Binder design against C-factor

Target, a eukaryotic C-factor: MSRFSSILITGANRGLGLEFVKQFIKFDPKVDTIIAVCRNPDNAQELQQVSSSTDNVKIIGLDVKDYSKYDQAYEQIEKIVGDKGLDLLINNAGIALRGNLDVVTPQDMLENFEVNAVAPLMFSRKLIPLVKSSKTKVIVNISSELGSIANCSGQMYPYKTSKAALNMVTKCMACDLKKDDITCVALHPGWVVTDMGGPRAHLKVDESISKMIEVIKKIDINSTGSFLSYNGETLPW

Starting binder: SEKQREESLELVRIAFQSLEEVNPDVIEELTEAFVENSGGLTDEEFERAVDLVFTPLRAMRRGEEPDMSLFFEALEILR

Co-folded model of the target and the binder:
Amino acid sequence: MSRFSSILITGANRGLGLEFVKQFIKFDPKVDTIIAVCRNPDNAQELQQVSSSTDNVKIIGLDVKDYSKYDQAYEQIEKIVGDKGLDLLINNAGIALRGNLDVVTPQDMLENFEVNAVAPLMFSRKLIPLVKSSKTKVIVNISSELGSIANCSGQMYPYKTSKAALNMVTKCMACDLKKDDITCVALHPGWVVTDMGGPRAHLKVDESISKMIEVIKKIDINSTGSFLSYNGETLPW
Amino acid sequence: SEKQREESLELVRIAFQSLEEVNPDVIEELTEAFVENSGGLTDEEFERAVDLVFTPLRAMRRGEEPDMSLFFEALEILR
Repeated sequence: MSRFSSILITGANRGLGLEFVKQFIKFDPKVDTIIAVCRNPDNAQELQQVSSSTDNVKIIGLDVKDYSKYDQAYEQIEKIVGDKGLDLLINNAGIALRGNLDVVTPQDMLENFEVNAVAPLMFSRKLIPLVKSSKTKVIVNISSELGSIANCSGQMYPYKTSKAALNMVTKCMACDLKKDDITCVALHPGWVVTDMGGPRAHLKVDESISKMIEVIKKIDINSTGSFLSYNGETLPW
Repeated sequence: SEKQREESLELVRIAFQSLEEVNPDVIEELTEAFVENSGGLTDEEFERAVDLVFTPLRAMRRGEEPDMSLFFEALEILR
């Protein structure tokens, strides 16, 4: 039986999130429930098509920074997963705002930080009761090598600092939730071609997701508080 | 630098993924132009084209009226 019977992915309407859904659908044995979260389900035509092709994908509309909607989202998720809880939470939703030193604004700094770091923390906190109820208890924060302080090349202040903050959020959660046997990791997907294509992309989206899924299958409480790459290597913070 | 250009292209790609409503003609044209023409630009030209794209992208994500002339100015640089 798969380690992951119930899976939730944010930002599931395109790119990495949608590919996660597509690949989790193909699991054998079948995943009991895949919860795909996106801001506007009615506009997510490809996700809707994927959902209609199977009986184990549920779509929930939520902007992860809309904290006033979290109670409603929790109730929907709780009804879907039931007493078995949530085995795997993938915080994938994020944004990228531009801001080199000469043009960066406080507003862009705060917004990138809110979506990429605050929302994953607040949403994960809301779902902790469901994660605690599960057997597998894994939280994955999709981060970026661009958030590495050790490897920083400067510029891109809103995005780089937001992913560094997400890395610290991940580490704090790993420390605080270890008593509950909840594993928390930050995972870099590689530099990936998604809907847009590009000759400098290092990975195709399906390859990135396939490799990340292999990493996720292997993580457990001994991995908690790690910054991992799609290829299984540990990245410097 | 080439590393900074690669990082900027990754940001452009991520920013397009955050759009709720996609205008495929504009998005594809900009994406292809960056991919196909970035190697022929000075670093200053490249960073200017990136900056021009991000202002209307931010407006679109927030549901505000984007200044589309900035996209066309970026395309002019990218030729």

All structures and outcomes here are computed predictions, and none has been confirmed by experiment.

1. Q: Binder E6 lies against target W191 and forms a salt bridge with target R200, while binder L19 makes a backbone hydrogen bond to target R14. Does E6M/L19V improve or spoil predicted binding?
A: It improves it, and this candidate becomes the parent sequence. M6 keeps the tryptophan contact without the salt bridge, and V19 keeps the backbone bond. Nonpolar methionine may suit the aromatic ring, though either replacement could be responsible.

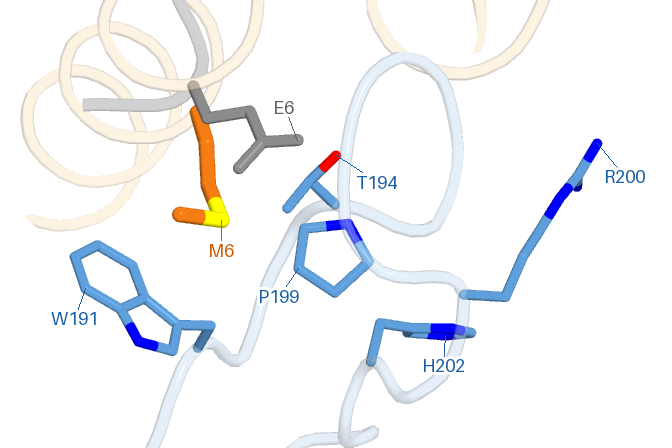
E6M near target W191 and R200, with the old side chain gray, the new one orange and target residues blue. These views use one predicted model apiece and draw its polar contacts as dashes; only those that persist from model to model count as bonds in the text.

2. Q: Binder E2 has no steady target contact, and binder R58 pairs with target D108. Would one expect E2Q/R58K to bind less well than the parent sequence?
A: No, comparable binding is expected, and the parent sequence stays. Q2 grazes target M196 and G197. K58 keeps the salt bridge and touches target L97, so either positive side chain seems adequate.

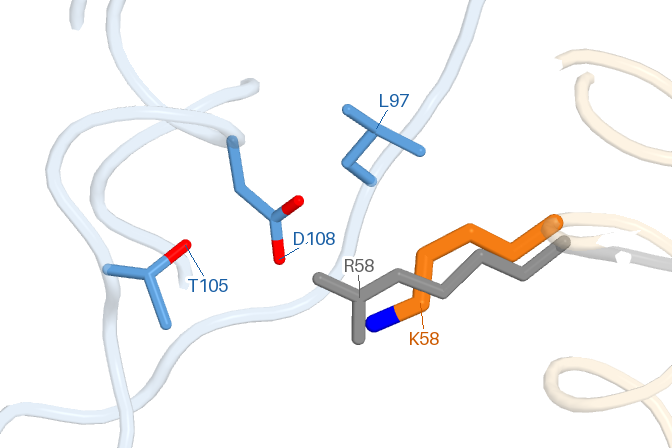
R58K near target L97 and D108.

3. Q: Binder S18 rests on target I95, and binder V50 on target R98. Claim: S18F/V50W binds better than the parent sequence. Agree or disagree?
A: Disagree; it is predicted to bind far worse and is dropped. No reliable bound arrangement emerges, so its contacts cannot be read. One or both large rings may simply not fit.

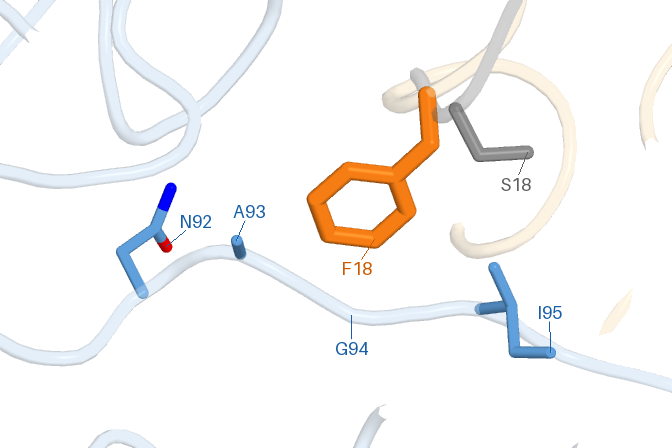
S18F near target N92, G94 and I95.

4. Q: Neither N23 nor F72 of the binder touches the target steadily. Does N23P/F72A reduce the binder's hold?
A: No, the predicted hold becomes firmer, and both replacements are kept. Neither new residue has a steady target contact, although binder E20 now meets target N13. The contacts do not readily explain the gain; proline might stiffen the binder's loop.

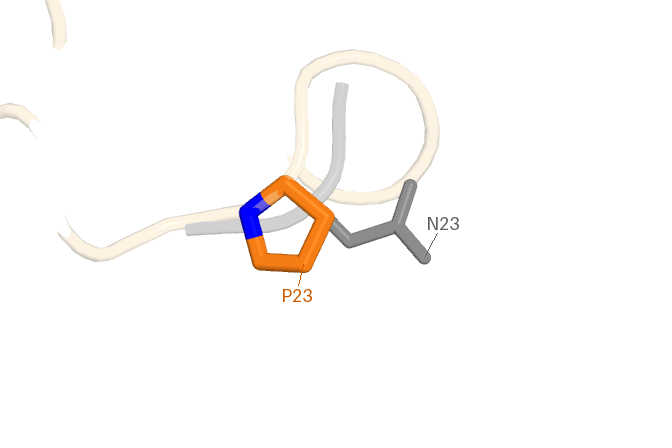
N23P, with no target residue close enough to draw.

5. Q: Binder R5 has no steady target partner, and binder S18 touches target I95. Does R5V/S18V help or harm predicted binding?
A: It harms it, so the parent sequence stays. V18 still touches target I95, while binder E20 trades a hydrogen bond with target N40 for one with N13. Branched valine may displace the nearby loop, but R5V could also contribute.

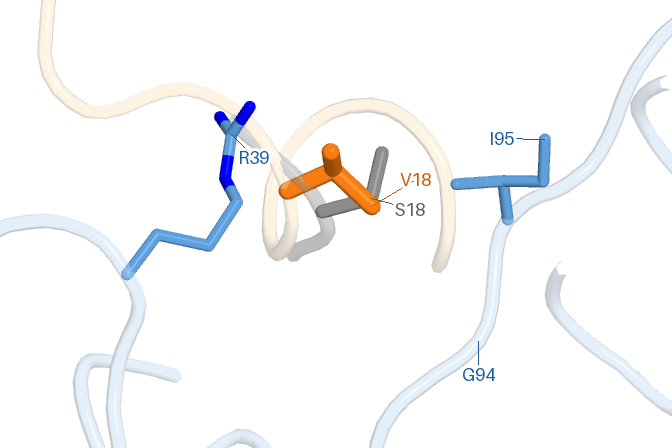
S18V near target R39, G94 and I95.

6. Q: Binder F16 grazes target R14, while binder Q17 touches target G15 and hydrogen-bonds to the backbone of target L16. Should we anticipate weaker binding from F16W/Q17I?
A: Yes, far weaker binding is anticipated, and the candidate is dropped. W16 reaches target M196 and makes a backbone bond to target R14. I17 keeps the glycine contact but loses the hydrogen bond, and binder S18 leaves target I95. The altered shapes may unseat this end of the first helix.

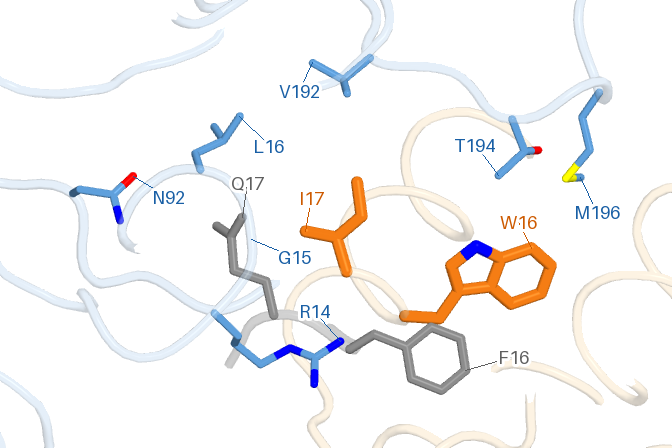
F16W/Q17I near target R14, G15, L16 and M196.

7. Q: Binder V22, in a loop, makes a backbone hydrogen bond to target R14. Claim: V22Q makes a better binder. Agree or disagree?
A: Disagree; modelled binding is worse, so valine stays. Q22 loses that bond and only brushes target Q45, while binder E10, Q17 and S18 also lose contacts. Valine probably helps shape the loop so that its backbone meets the target.

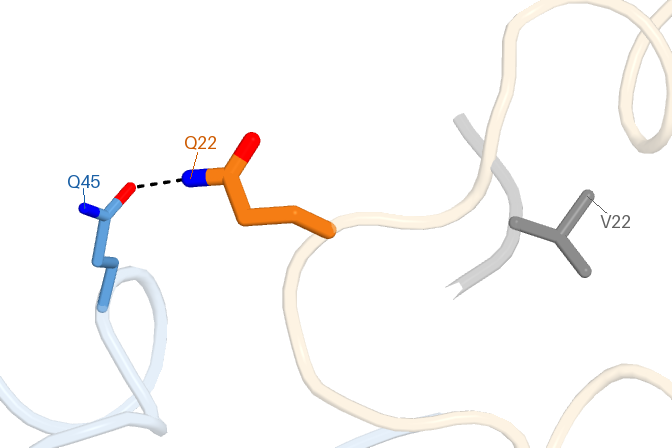
V22Q near target Q45, with the old binder laid onto the new pose.

8. Q: Binder M6 rests on target T194, and binder D51 forms a salt bridge with target R98. Does M6N/D51Q loosen the hold?
A: Yes, the computed hold is reduced, and neither replacement is kept. N6 only skims target W191, and Q51 only skims target R98. Lost nonpolar packing, lost charge pairing or both could be the cause.

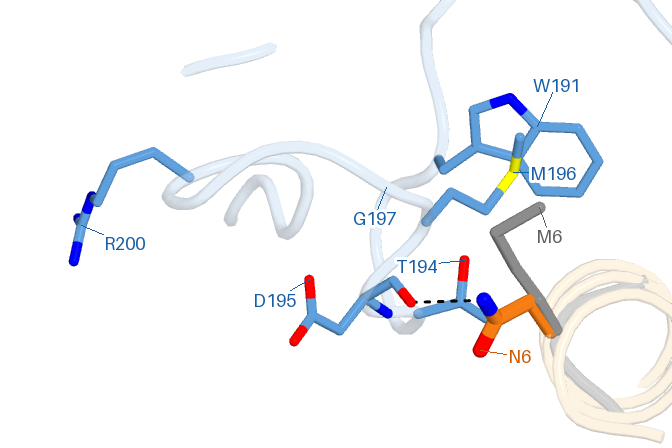
M6N near target W191 and T194.

9. Q: Binder R61, in the third helix, lies against target I95 and L97 and pairs with target E111. Does R61V improve or spoil predicted binding?
A: It improves it and enters the parent sequence. V61 keeps both nonpolar contacts without the salt bridge, and binder R58 and R62 gain packing against target L97 and E111, respectively. A compact hydrophobic side chain seems to suit this patch better than a long charged one.

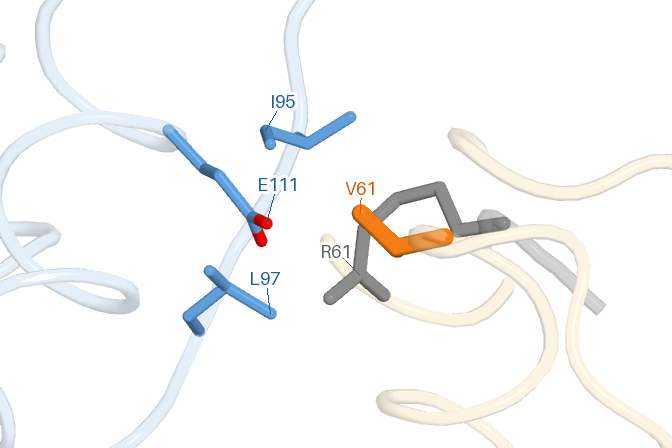
R61V near target I95, L97 and E111.

10. Q: Binder F16 now makes a backbone hydrogen bond to target R14, and binder P24 has no steady target contact. Would one expect F16L/P24D to bind less well?
A: No, better binding is expected, and both replacements are carried forward. L16 only grazes target R14, but D24 forms a salt bridge with it, despite lying near the like charge of target E46. The new pairing plausibly helps, though its effect is not isolated.

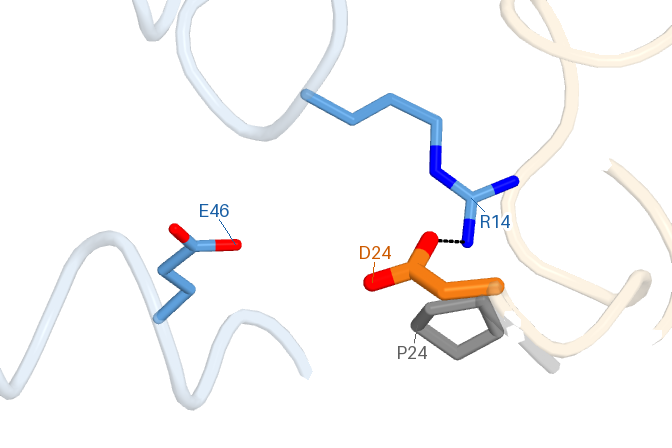
P24D near target R14 and E46.

11. Q: Binder S18 lightly touches target G94, I95 and A96, and binder E47 pairs with target R98. Claim: S18R/E47L outperforms the parent sequence. Agree or disagree?
A: Disagree; predicted binding is worse, and the candidate is dropped. R18 lies against target N92, G94 and I95 and bonds to the N92 backbone. L47 cannot form the salt bridge, and binder S8 loses its hydrogen bond to target R98. Those losses, or crowding at position 18, may outweigh the added contacts.

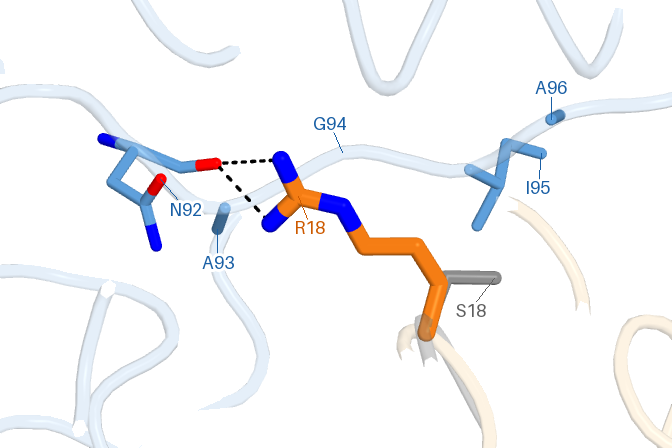
S18R near target N92, G94 and I95.

12. Q: Binder L11 nestles among target A96, R98, M156 and Y159, and binder A15 touches target A96. Does L11N/A15V weaken the hold?
A: Yes, the modelled hold is greatly reduced, and the parent sequence stays. N11 retains only target M156, V15 still meets target A96, and binder K3, Q4 and E7 lose contacts. Polar asparagine probably fills this largely hydrophobic site poorly, and valine may add crowding.

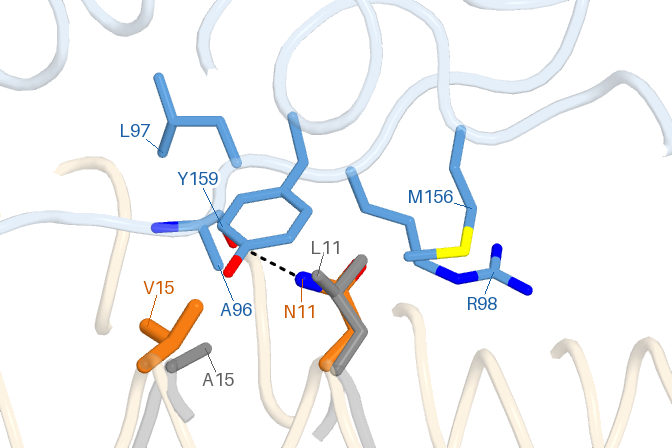
L11N/A15V near target A96, R98, M156 and Y159.

13. Q: Binder L9 grazes target V193, and binder R13 lies against target V192 and V193. Does L9I/R13G help or harm predicted binding?
A: It helps, and both replacements are kept. I9 meets target W191, G13 has no steady contact, and binder E32 reaches target M196, although binder D51 loses its salt bridge. Better packing by isoleucine or room freed by removing arginine could explain the gain.

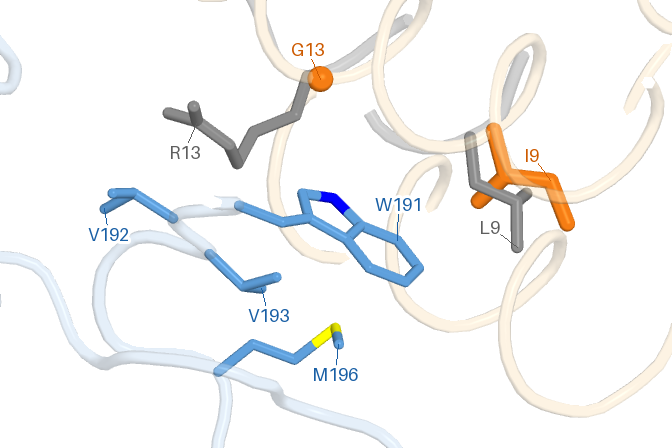
L9I/R13G near target W191, V192, V193 and M196.

14. Q: Binder A15 touches target A96, and binder F54 covers target L97 and R98. Should we anticipate weaker binding from A15V/F54M?
A: Yes, far weaker binding is anticipated, and neither replacement is kept. V15 keeps its contact, but M54 loses target L97. Both candidates containing A15V fare very poorly, suggesting tight space there, but each also removes a well-packed residue.

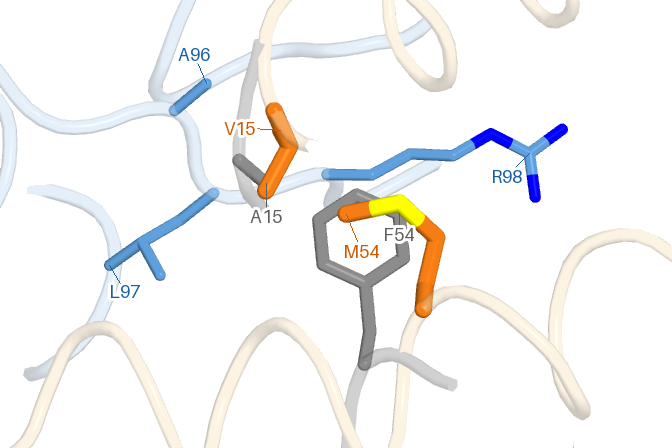
A15V/F54M near target A96, L97 and R98.

15. Q: Binder Q4 hydrogen-bonds to the backbone of target S153, and binder V61 touches target I95. Claim: Q4Y/V61W is the better binder. Agree or disagree?
A: Disagree; computed binding is worse, so the parent sequence stays. Y4 bonds instead to target R98 and N100 and touches target Q155 and M156, while W61 spreads over target I95, A96 and L97. These added contacts do not explain the decline, though large rings may be awkward to accommodate.

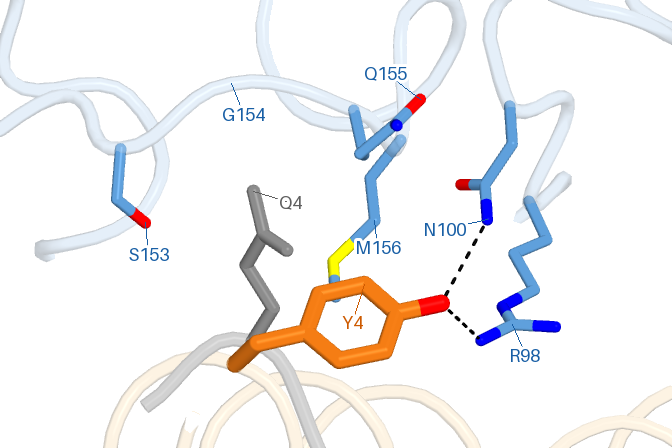
Q4Y near target R98, N100, S153 and M156.

16. Q: Binder D24 pairs with target R14 and lies near the negative charge of target E46. Does D24E reduce the hold?
A: No, the predicted hold is about the same, and aspartate stays. E24 keeps the salt bridge without the close like charge. Negative charge seems to matter more here than length.

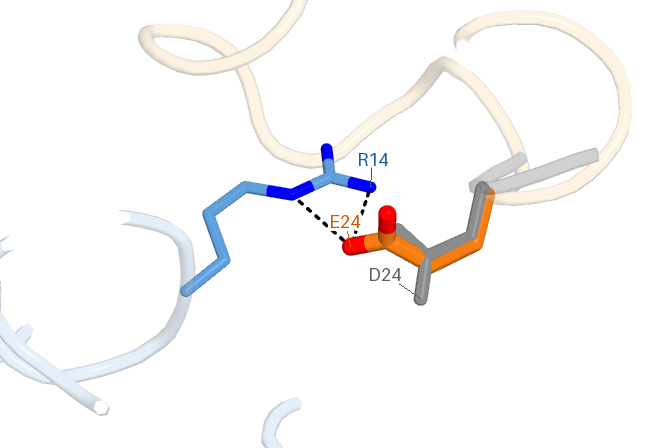
D24E near target R14.

17. Q: Binder R58 rests on target L97 and pairs with target D108. Does R58K alone improve or spoil predicted binding?
A: It seems to do neither, and arginine stays. K58 makes both contacts, probably because it too offers a long nonpolar stem and a positive tip.

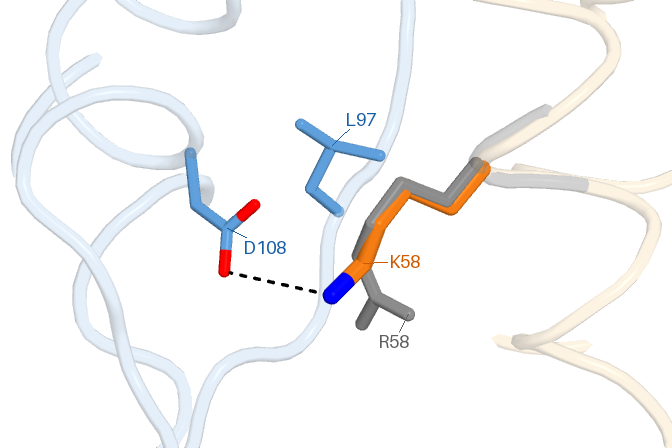
R58K beside target L97 and D108.

Candidate 13 is the best overall. It carries E6M/L9I/R13G/F16L/L19V/N23P/P24D/R61V/F72A and is predicted to bind far better than the start, with a confidently modelled interface.

Final binder: SEKQRMESIELVGIALQSVEEVPDDVIEELTEAFVENSGGLTDEEFERAVDLVFTPLRAMVRGEEPDMSLFAEALEILR

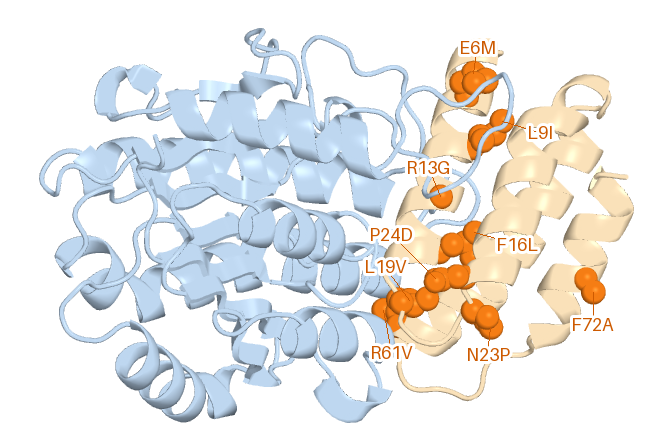
The whole final complex, with the target pale blue, the binder pale orange and side chains that differ from the start as orange spheres.

The predictions favor a hydrophobic centre, with binder L11, I14 and A15 around target A96, binder F54 on target L97 and R98, and a compact binder V61 on target I95. Nonpolar binder M6 and I9 meet target W191.

Around this centre they favor complementary polar groups. Target R14 takes backbone bonds from binder V19 and V22 and pairs with either acid at binder position 24. Target R98 is met by binder S8 and E47, and target D108 by binder R62 and either arginine or lysine at 58.

They disfavor glutamine at binder position 22. Paired replacements also suggest, less certainly, avoiding larger residues at 15 and 18, asparagine at 6 or 11, large rings at 4, 50 or 61, F16W/Q17I, and the loss of F54 or the acids at 47 and 51.